Minibinder mutations against a GyrI-like domain-containing protein

The target is a GyrI-like domain-containing protein from Micropruina sp.

Target sequence: MEISEPLTEPTLVTREAHPAVIVRHLGVRADQLPSLFDAGFPALAASGVPINGPAFAAYHGDPSASFDLDIGFPVAETLGDPVQVGELTVRASELPGGELFGLTHVGPYDTLAQSWDRLATAATERGLQPSGFFEVYVTEPSPEVDPATLRTDLFLVV

Starting binder sequence: MKYLYYIIAAIILALLLYLANKEKDGREEASFRLDDDDDIYIKAIKEKKDGKSTYSVTIYEKQ

Predicted complex (target, then binder):
């Protein structure tokens, strides 16, 4: 998968969706996130479909107390039938496309909030009504990566 | 936990969403403690003053 140039300010873009494999969870609370990622990423890796880009997390539904969560990877070829890995179902989906309002965050995760706030404020000023949002972890985070160089792309689906 | 950094990013977003749905003036906070084995705390603070909201996040380890 090709990685776009960084979006250095809130930017409206139109992009094609990209094939992906996901694990989908409905009605997720924040306290479930550790277990969902710990189980989800190995299940996606075990699906047998070649991953060709960075991990993403997509959030849908009403975010008030719970939300729907897709954890996924882009893939070179669309998965056919769903694959059962343990209790998880790996299914074909897409990295969201269409009209997106995006901002690239470069830096440690303590400042992610500032970037999301900047993007959400700009969306409100433009009268955009997001139907969902997602993060793309362009730089795979690890203890060996300088946090100041971490790239996370933030998107609203508009 | 093997995917710790991804989990931290996701928790930060979840806490921000939770706080964004609070319409109360003043200071609101929400926090999350990762697994006792990791002893990582993520704290988000929303301050609403004169109709303007600001958000901050601190990530720290218990001693």

Every structure and outcome here is computed rather than measured, with each effect judged by comparing predicted interfaces.

1. The first step combines A10L and N21Y in the binder's helix. A10 rests against target L33 and F37, while N21 hydrogen bonds to the backbone of target P63 and touches S64. The calculation disfavors the pair, so the starting design remains the baseline. No reliable pose emerges. Leucine may be too large for the space, or the hydrogen bond may be missed, but the two effects cannot be separated.

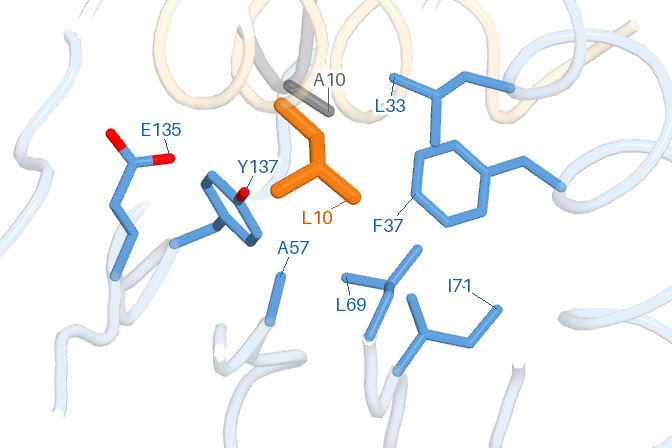
Binder A10L near target L33, F37, L69 and Y137, with the old side chain in gray, the new one in orange and target residues in blue. These views use one predicted model apiece and draw its polar contacts as dashes; the discussion ignores those that don't recur across predictions.

2. K2Q and Y3S alter the binder's N-terminal loop. K2 only grazes target D38, whereas Y3 lies against target D38, F41 and P42. This variant is disfavored, and its placement on the target is uncertain. Serine cannot cover the surface that an aromatic ring does, which makes Y3S the likelier cause, though neither mutation is tested alone.

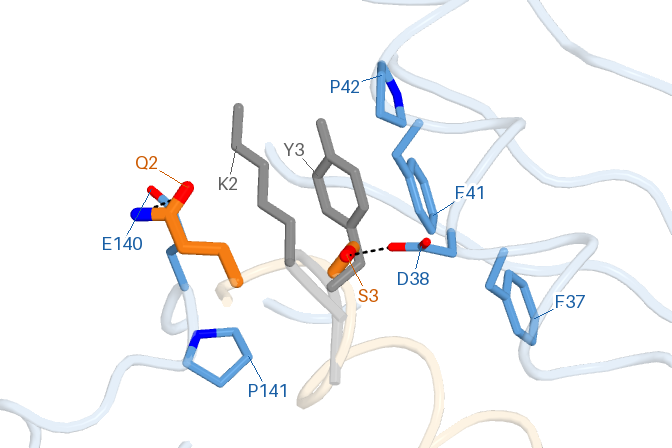
Binder Y3S and K2Q, with target F37, D38, F41 and P42.

3. Next come I7S in the binder's helix, where I7 contacts target P34 and F37, and V57W in its third strand, where V57 touches target A113. The calculation goes against them and finds no convincing pose. Serine takes nonpolar surface away from a hydrophobic patch and tryptophan adds considerable bulk, so either could be responsible.

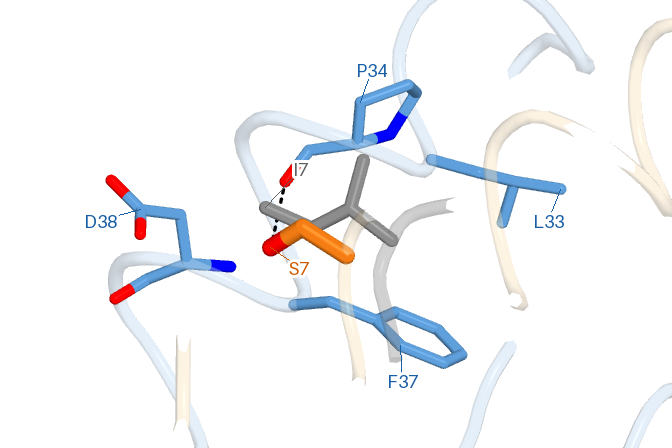
Binder I7S beside target L33, P34, F37 and D38.

4. This step makes M1Y, Y6I and A10R together. Binder M1 touches target P34, Y6 sits among target F37, F41, A55, Y137 and P141, and A10 faces target L33 and F37. The set is disfavored, with no dependable model of the complex. Removing a well-surrounded ring and pushing a charge toward hydrophobic residues are both plausible liabilities.

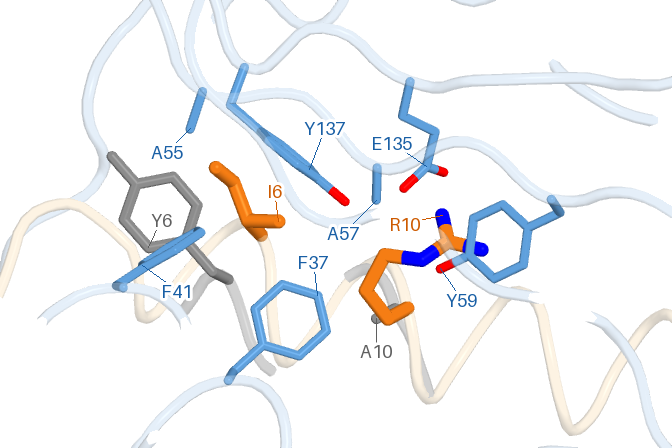
Binder A10R and Y6I laid onto the baseline's pose, with target F37, F41, A55, Y59, E135 and Y137.

5. L13T changes a binder helix residue that contacts target Y59, W116 and E135. It comes with R33Y, at a binder strand position with no consistent target contact. The calculation favors the pair, which becomes the baseline. T13 fits against target Y59, F133 and E135 and hydrogen bonds to E135, while binder Y33 stays off the interface. Giving that carboxylate a hydroxyl partner, which leucine cannot offer, is the probable benefit, although a contribution from R33Y is not excluded.

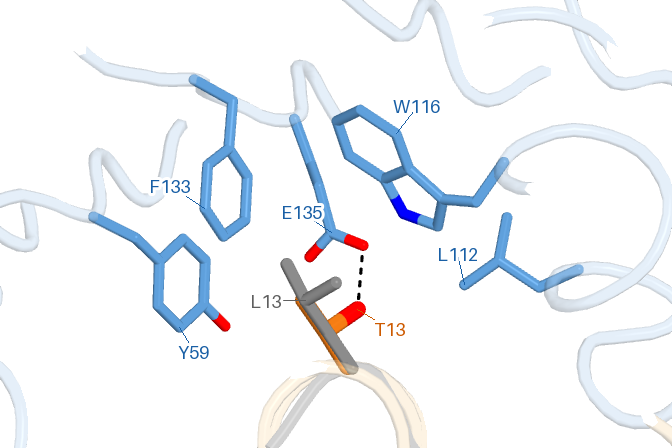
Binder L13T among target Y59, W116, F133 and E135.

6. A10V is made alone, at the binder alanine facing target L33 and F37. It is favored and carried forward. Valine keeps both contacts and also reaches target Y59 and L69, suggesting that alanine leaves a little hydrophobic space unfilled. That space may be limited, given the leucine and arginine variants, but both of those carried other mutations.

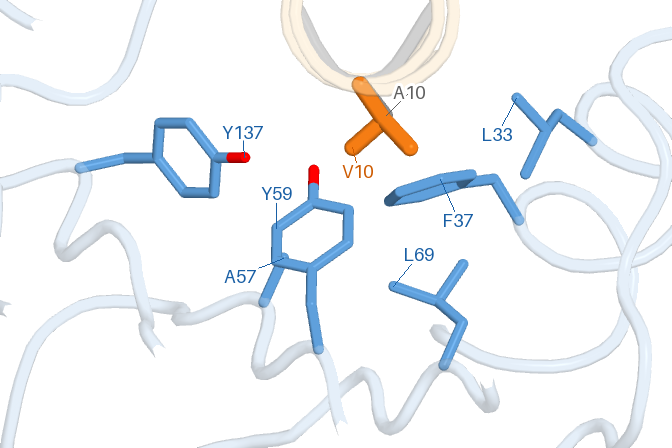
Binder V10 replacing A10, with target L33, F37, Y59 and L69.

7. I7T replaces a binder isoleucine that now touches target L33, P34 and F37. The calculation is essentially indifferent, and the baseline keeps I7. Threonine holds on to L33 and P34 but loses F37, and binder I11 loses contact with target L33. Threonine's branched shape and methyl group may preserve enough of the packing here.

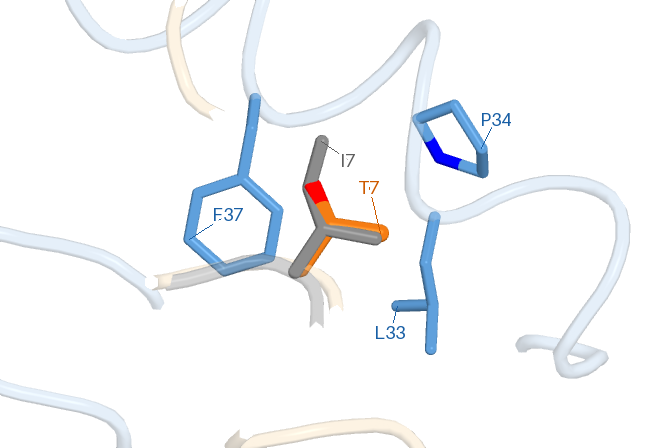
Binder I7T next to target L33, P34 and F37.

8. Y6M and A14V are both in the binder's helix. Y6 contacts target F37, F41, A55, Y137 and P141, and A14 touches target F67. Together they are disfavored. Methionine retains F37, F41 and Y137 but misses A55 and P141, while V14 still meets F67. Binder N21 also loses its hydrogen bond to target P63. The likeliest explanation is that a flexible chain fills the site less well than tyrosine's broad ring, though Y6M is not isolated.

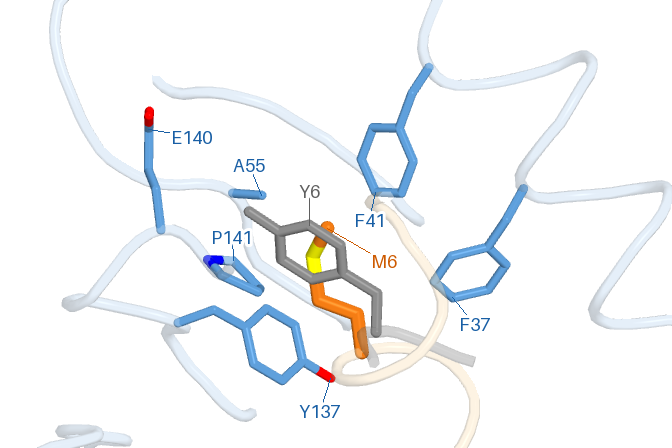
Binder Y6M with target F37, F41, A55, Y137 and P141.

9. Here the mutations are Y5E, A14E and L34P. Binder Y5 lies along the target's P141, S142 and P143 loop, A14 touches target F67, and binder L34 meets target P34. The calculation strongly disfavors this combination and cannot place the binder with confidence. Each mutation has a possible cost: Y5E removes a ring from between prolines, A14E puts a charge beside phenylalanine, and L34P introduces proline into a strand.

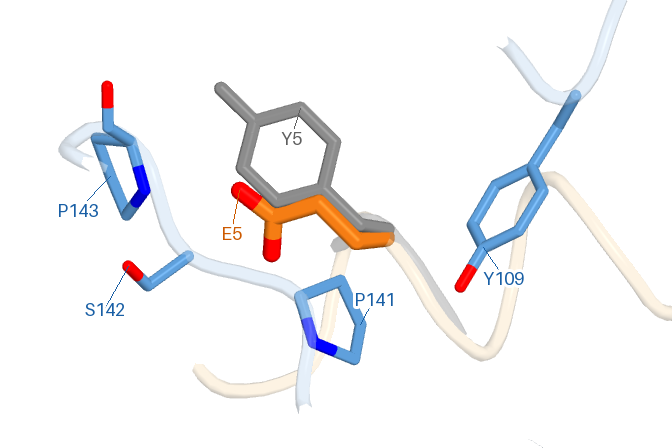
Binder Y5E near target Y109, P141, S142 and P143.

10. A14I and L17I sit about a turn apart on the binder's helix. A14 contacts target F67, and L17 contacts target F67 and F133. These two are favored by the calculation and join the baseline. I14 now leans on target L33, while I17 keeps F67 and F133 and adds target Y59 and P63. The branched side chains appear to fill this nonpolar stretch more completely, but their individual shares are unknown.

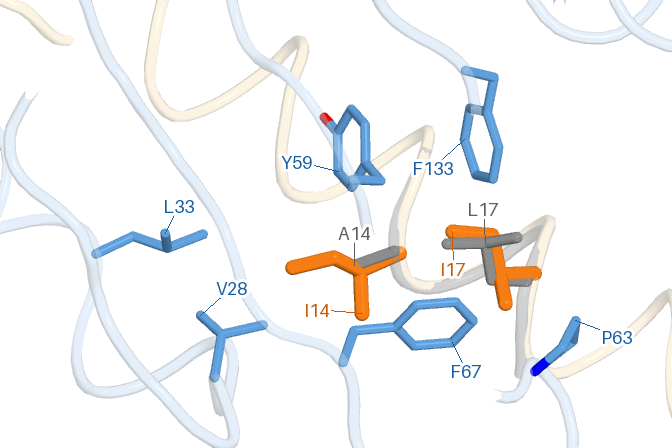
Binder L17I and A14I, with target L33, Y59, P63, F67 and F133.

11. I11V shortens a binder residue resting on target L33, and A20L enlarges one that has no regular target contact. The result is disfavored. V11 hardly reaches L33, and L20 finds no lasting partner. The shorter side chain at position 11 seems to give up useful packing, with nothing gained at position 20 to offset it.

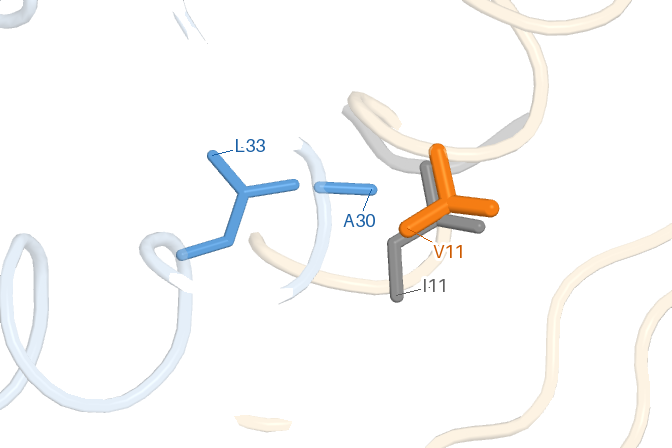
Binder I11V beside target A30 and L33.

12. L16V trims the binder residue that touches target A113. The calculation shows no real preference, so the baseline is unchanged. Valine still contacts A113, and binder T13 now touches and hydrogen bonds to target W116. Those additions bring no clear gain, and either side chain seems adequate at position 16.

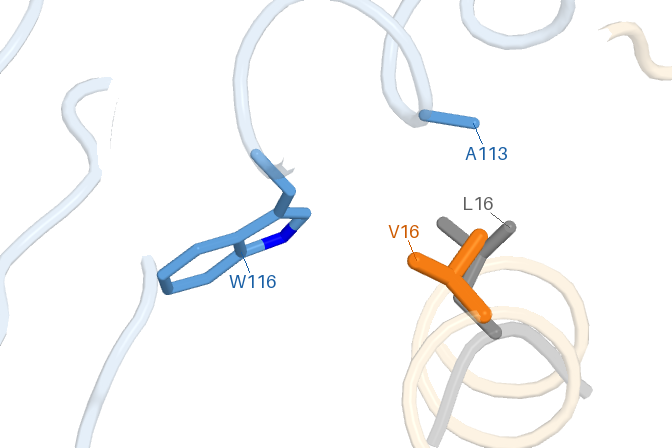
Binder L16V with target A113 and W116.

13. L16V and A20L return, this time with I17W. In the baseline, binder L16 touches target A113, I17 contacts target Y59, P63, F67 and F133, and A20 has no steady partner. The calculation favors the trio, and all three are kept. W17 retains P63 and F133 while exchanging Y59 and F67 for target W116 and L156. L20 now reaches target D117 and A120, V16 stays on A113, and the hydrogen bond from T13 to W116 reappears. Since L16V alone is neutral, the gain probably comes from the large indole ring, the newly engaged L20, or both.

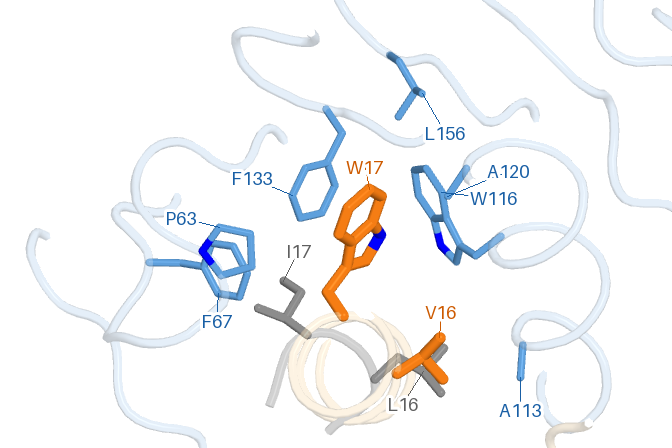
Binder I17W and L16V among target P63, A113, W116, F133 and L156.

14. This step combines I11V, W17I and Y60E. Binder I11 touches target L33, W17 contacts target P63, W116, F133 and L156, and Y60 has no stable target contact. The variant is disfavored. I17 keeps P63, W116 and F133 and picks up F67, but falls short of L156. V11 again only brushes L33, and E60 stays off the interface. Reduced packing at either helix position could explain the result, so it does not measure the tryptophan's value on its own.

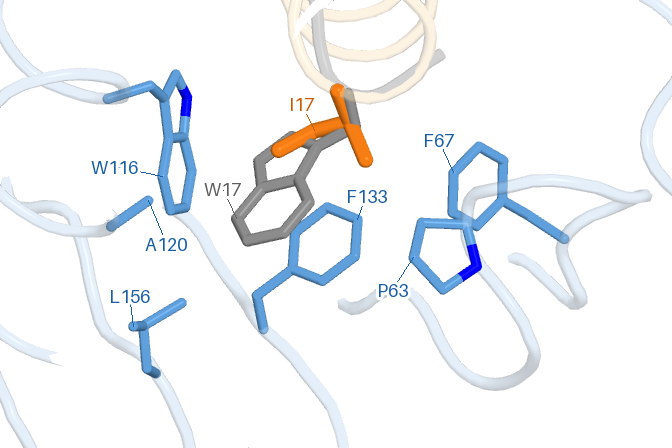
Binder W17I with target P63, F67, W116, F133 and L156.

15. I7T is now paired with Y41E. Binder I7 contacts target L33, P34 and F37, while Y41, in the binder's second strand, makes no steady contact. The calculation disfavors this pairing. T7 keeps the same partners and E41 gains none, but binder M1 loses target P34 and binder Y3 loses target F37 and D38. I7T was neutral on an earlier baseline, so Y41E may be acting indirectly through the binder's fold. The contacts at the mutated sites do not explain the outcome.

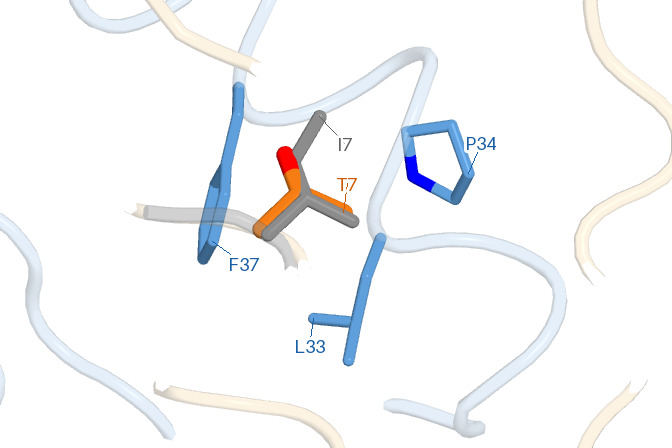
Binder T7 replacing I7, with target L33, P34 and F37.

16. Y6R is tested alone, replacing the binder ring nestled among target F37, F41, A55, Y137 and P141. It is heavily disfavored by the calculation, and no trustworthy pose remains. A flexible, charged side chain presumably suits this largely aromatic site poorly. Together with the isoleucine and methionine variants, this points to the ring itself being important.

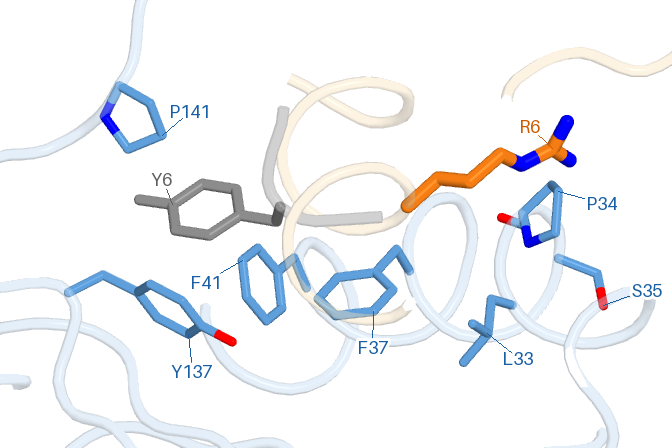
Binder Y6R laid onto the baseline's pose, with target F37, F41, Y137 and P141.

17. T13V comes with F32K. Binder T13 contacts target Y59, W116, F133 and E135, hydrogen bonding to W116 and E135, and binder F32 touches target A30 and D31. The calculation disfavors them by a wide margin. V13 packs against target Y59, P63, W116 and F133 but forms neither hydrogen bond, and K32 keeps only A30. Because valine is nearly threonine's shape, the missing hydroxyl is a strong suspect, consistent with step 5. F32K may share the blame.

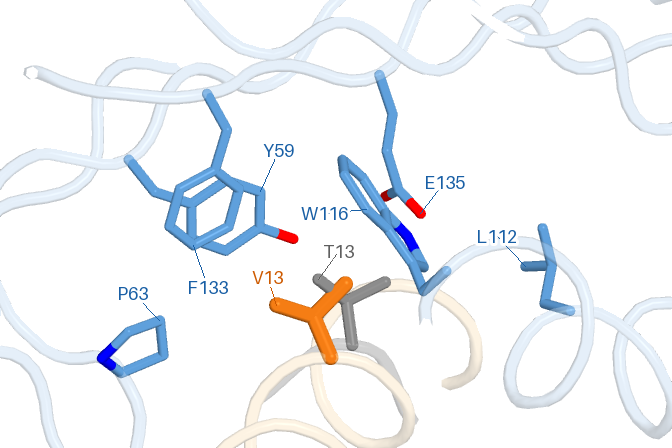
Binder T13V among target Y59, P63, W116, F133 and E135.

18. I7T and I11V are combined with A44V. Binder I7 touches target L33, P34 and F37, I11 touches target L33, and A44 has no persistent target contact. This set is disfavored. T7 only skims F37, V11 only skims L33, and V44 remains off the interface. Binder M1 and I12 lose target P34 and L112, respectively, and binder D36 comes close to the like-charged target D38. Shrinking neighboring isoleucines probably loosens the same hydrophobic patch, though A44V is not tested separately.

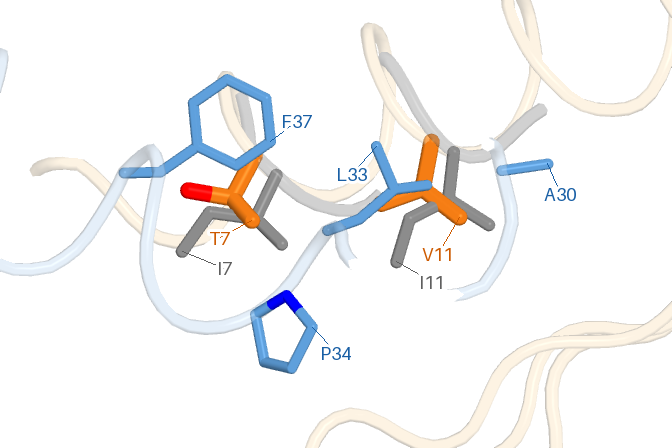
Binder I7T and I11V, with target A30, L33, P34 and F37.

The best design overall is the baseline from step 13, which carries A10V, L13T, A14I, L16V, L17W, A20L and R33Y. The calculation favors it far above the starting design and predicts its interface with confidence.

Final binder sequence: MKYLYYIIAVIITILVWYLLNKEKDGREEASFYLDDDDDIYIKAIKEKKDGKSTYSVTIYEKQ

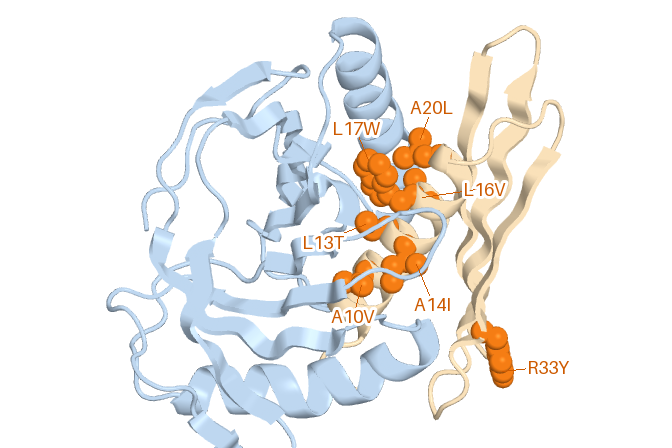
The final complex, with the target in pale blue, the binder in pale orange and the side chains that differ from the start as orange spheres.

For this target, the predictions favor a binder helix with a mostly hydrophobic face and a well-placed hydroxyl. Binder position 6 does best with tyrosine, set among target F37, F41, Y137 and P141, and it is flanked by the rings of binder Y3 and Y5. Position 10 prefers valine to alanine against target L33, F37 and Y59. Isoleucines at positions 7, 11 and 14 cover target L33, P34, F37 and F67, although threonine at 7 is tolerated when made alone. Threonine is favored at position 13, where it can hydrogen bond to target E135 and W116. Farther along, the preferred combination is tryptophan at 17, reaching target W116, F133 and L156, with leucine at 20. Position 16 accepts leucine or valine.

The predictions argue most directly against arginine at binder position 6. With less certainty, because the mutations come in groups, they also argue against removing the rings at 3, 5, 6 or 32, losing the hydroxyl at 13, shortening I11, putting larger residues than valine at 10, and placing charges at 10 or 14.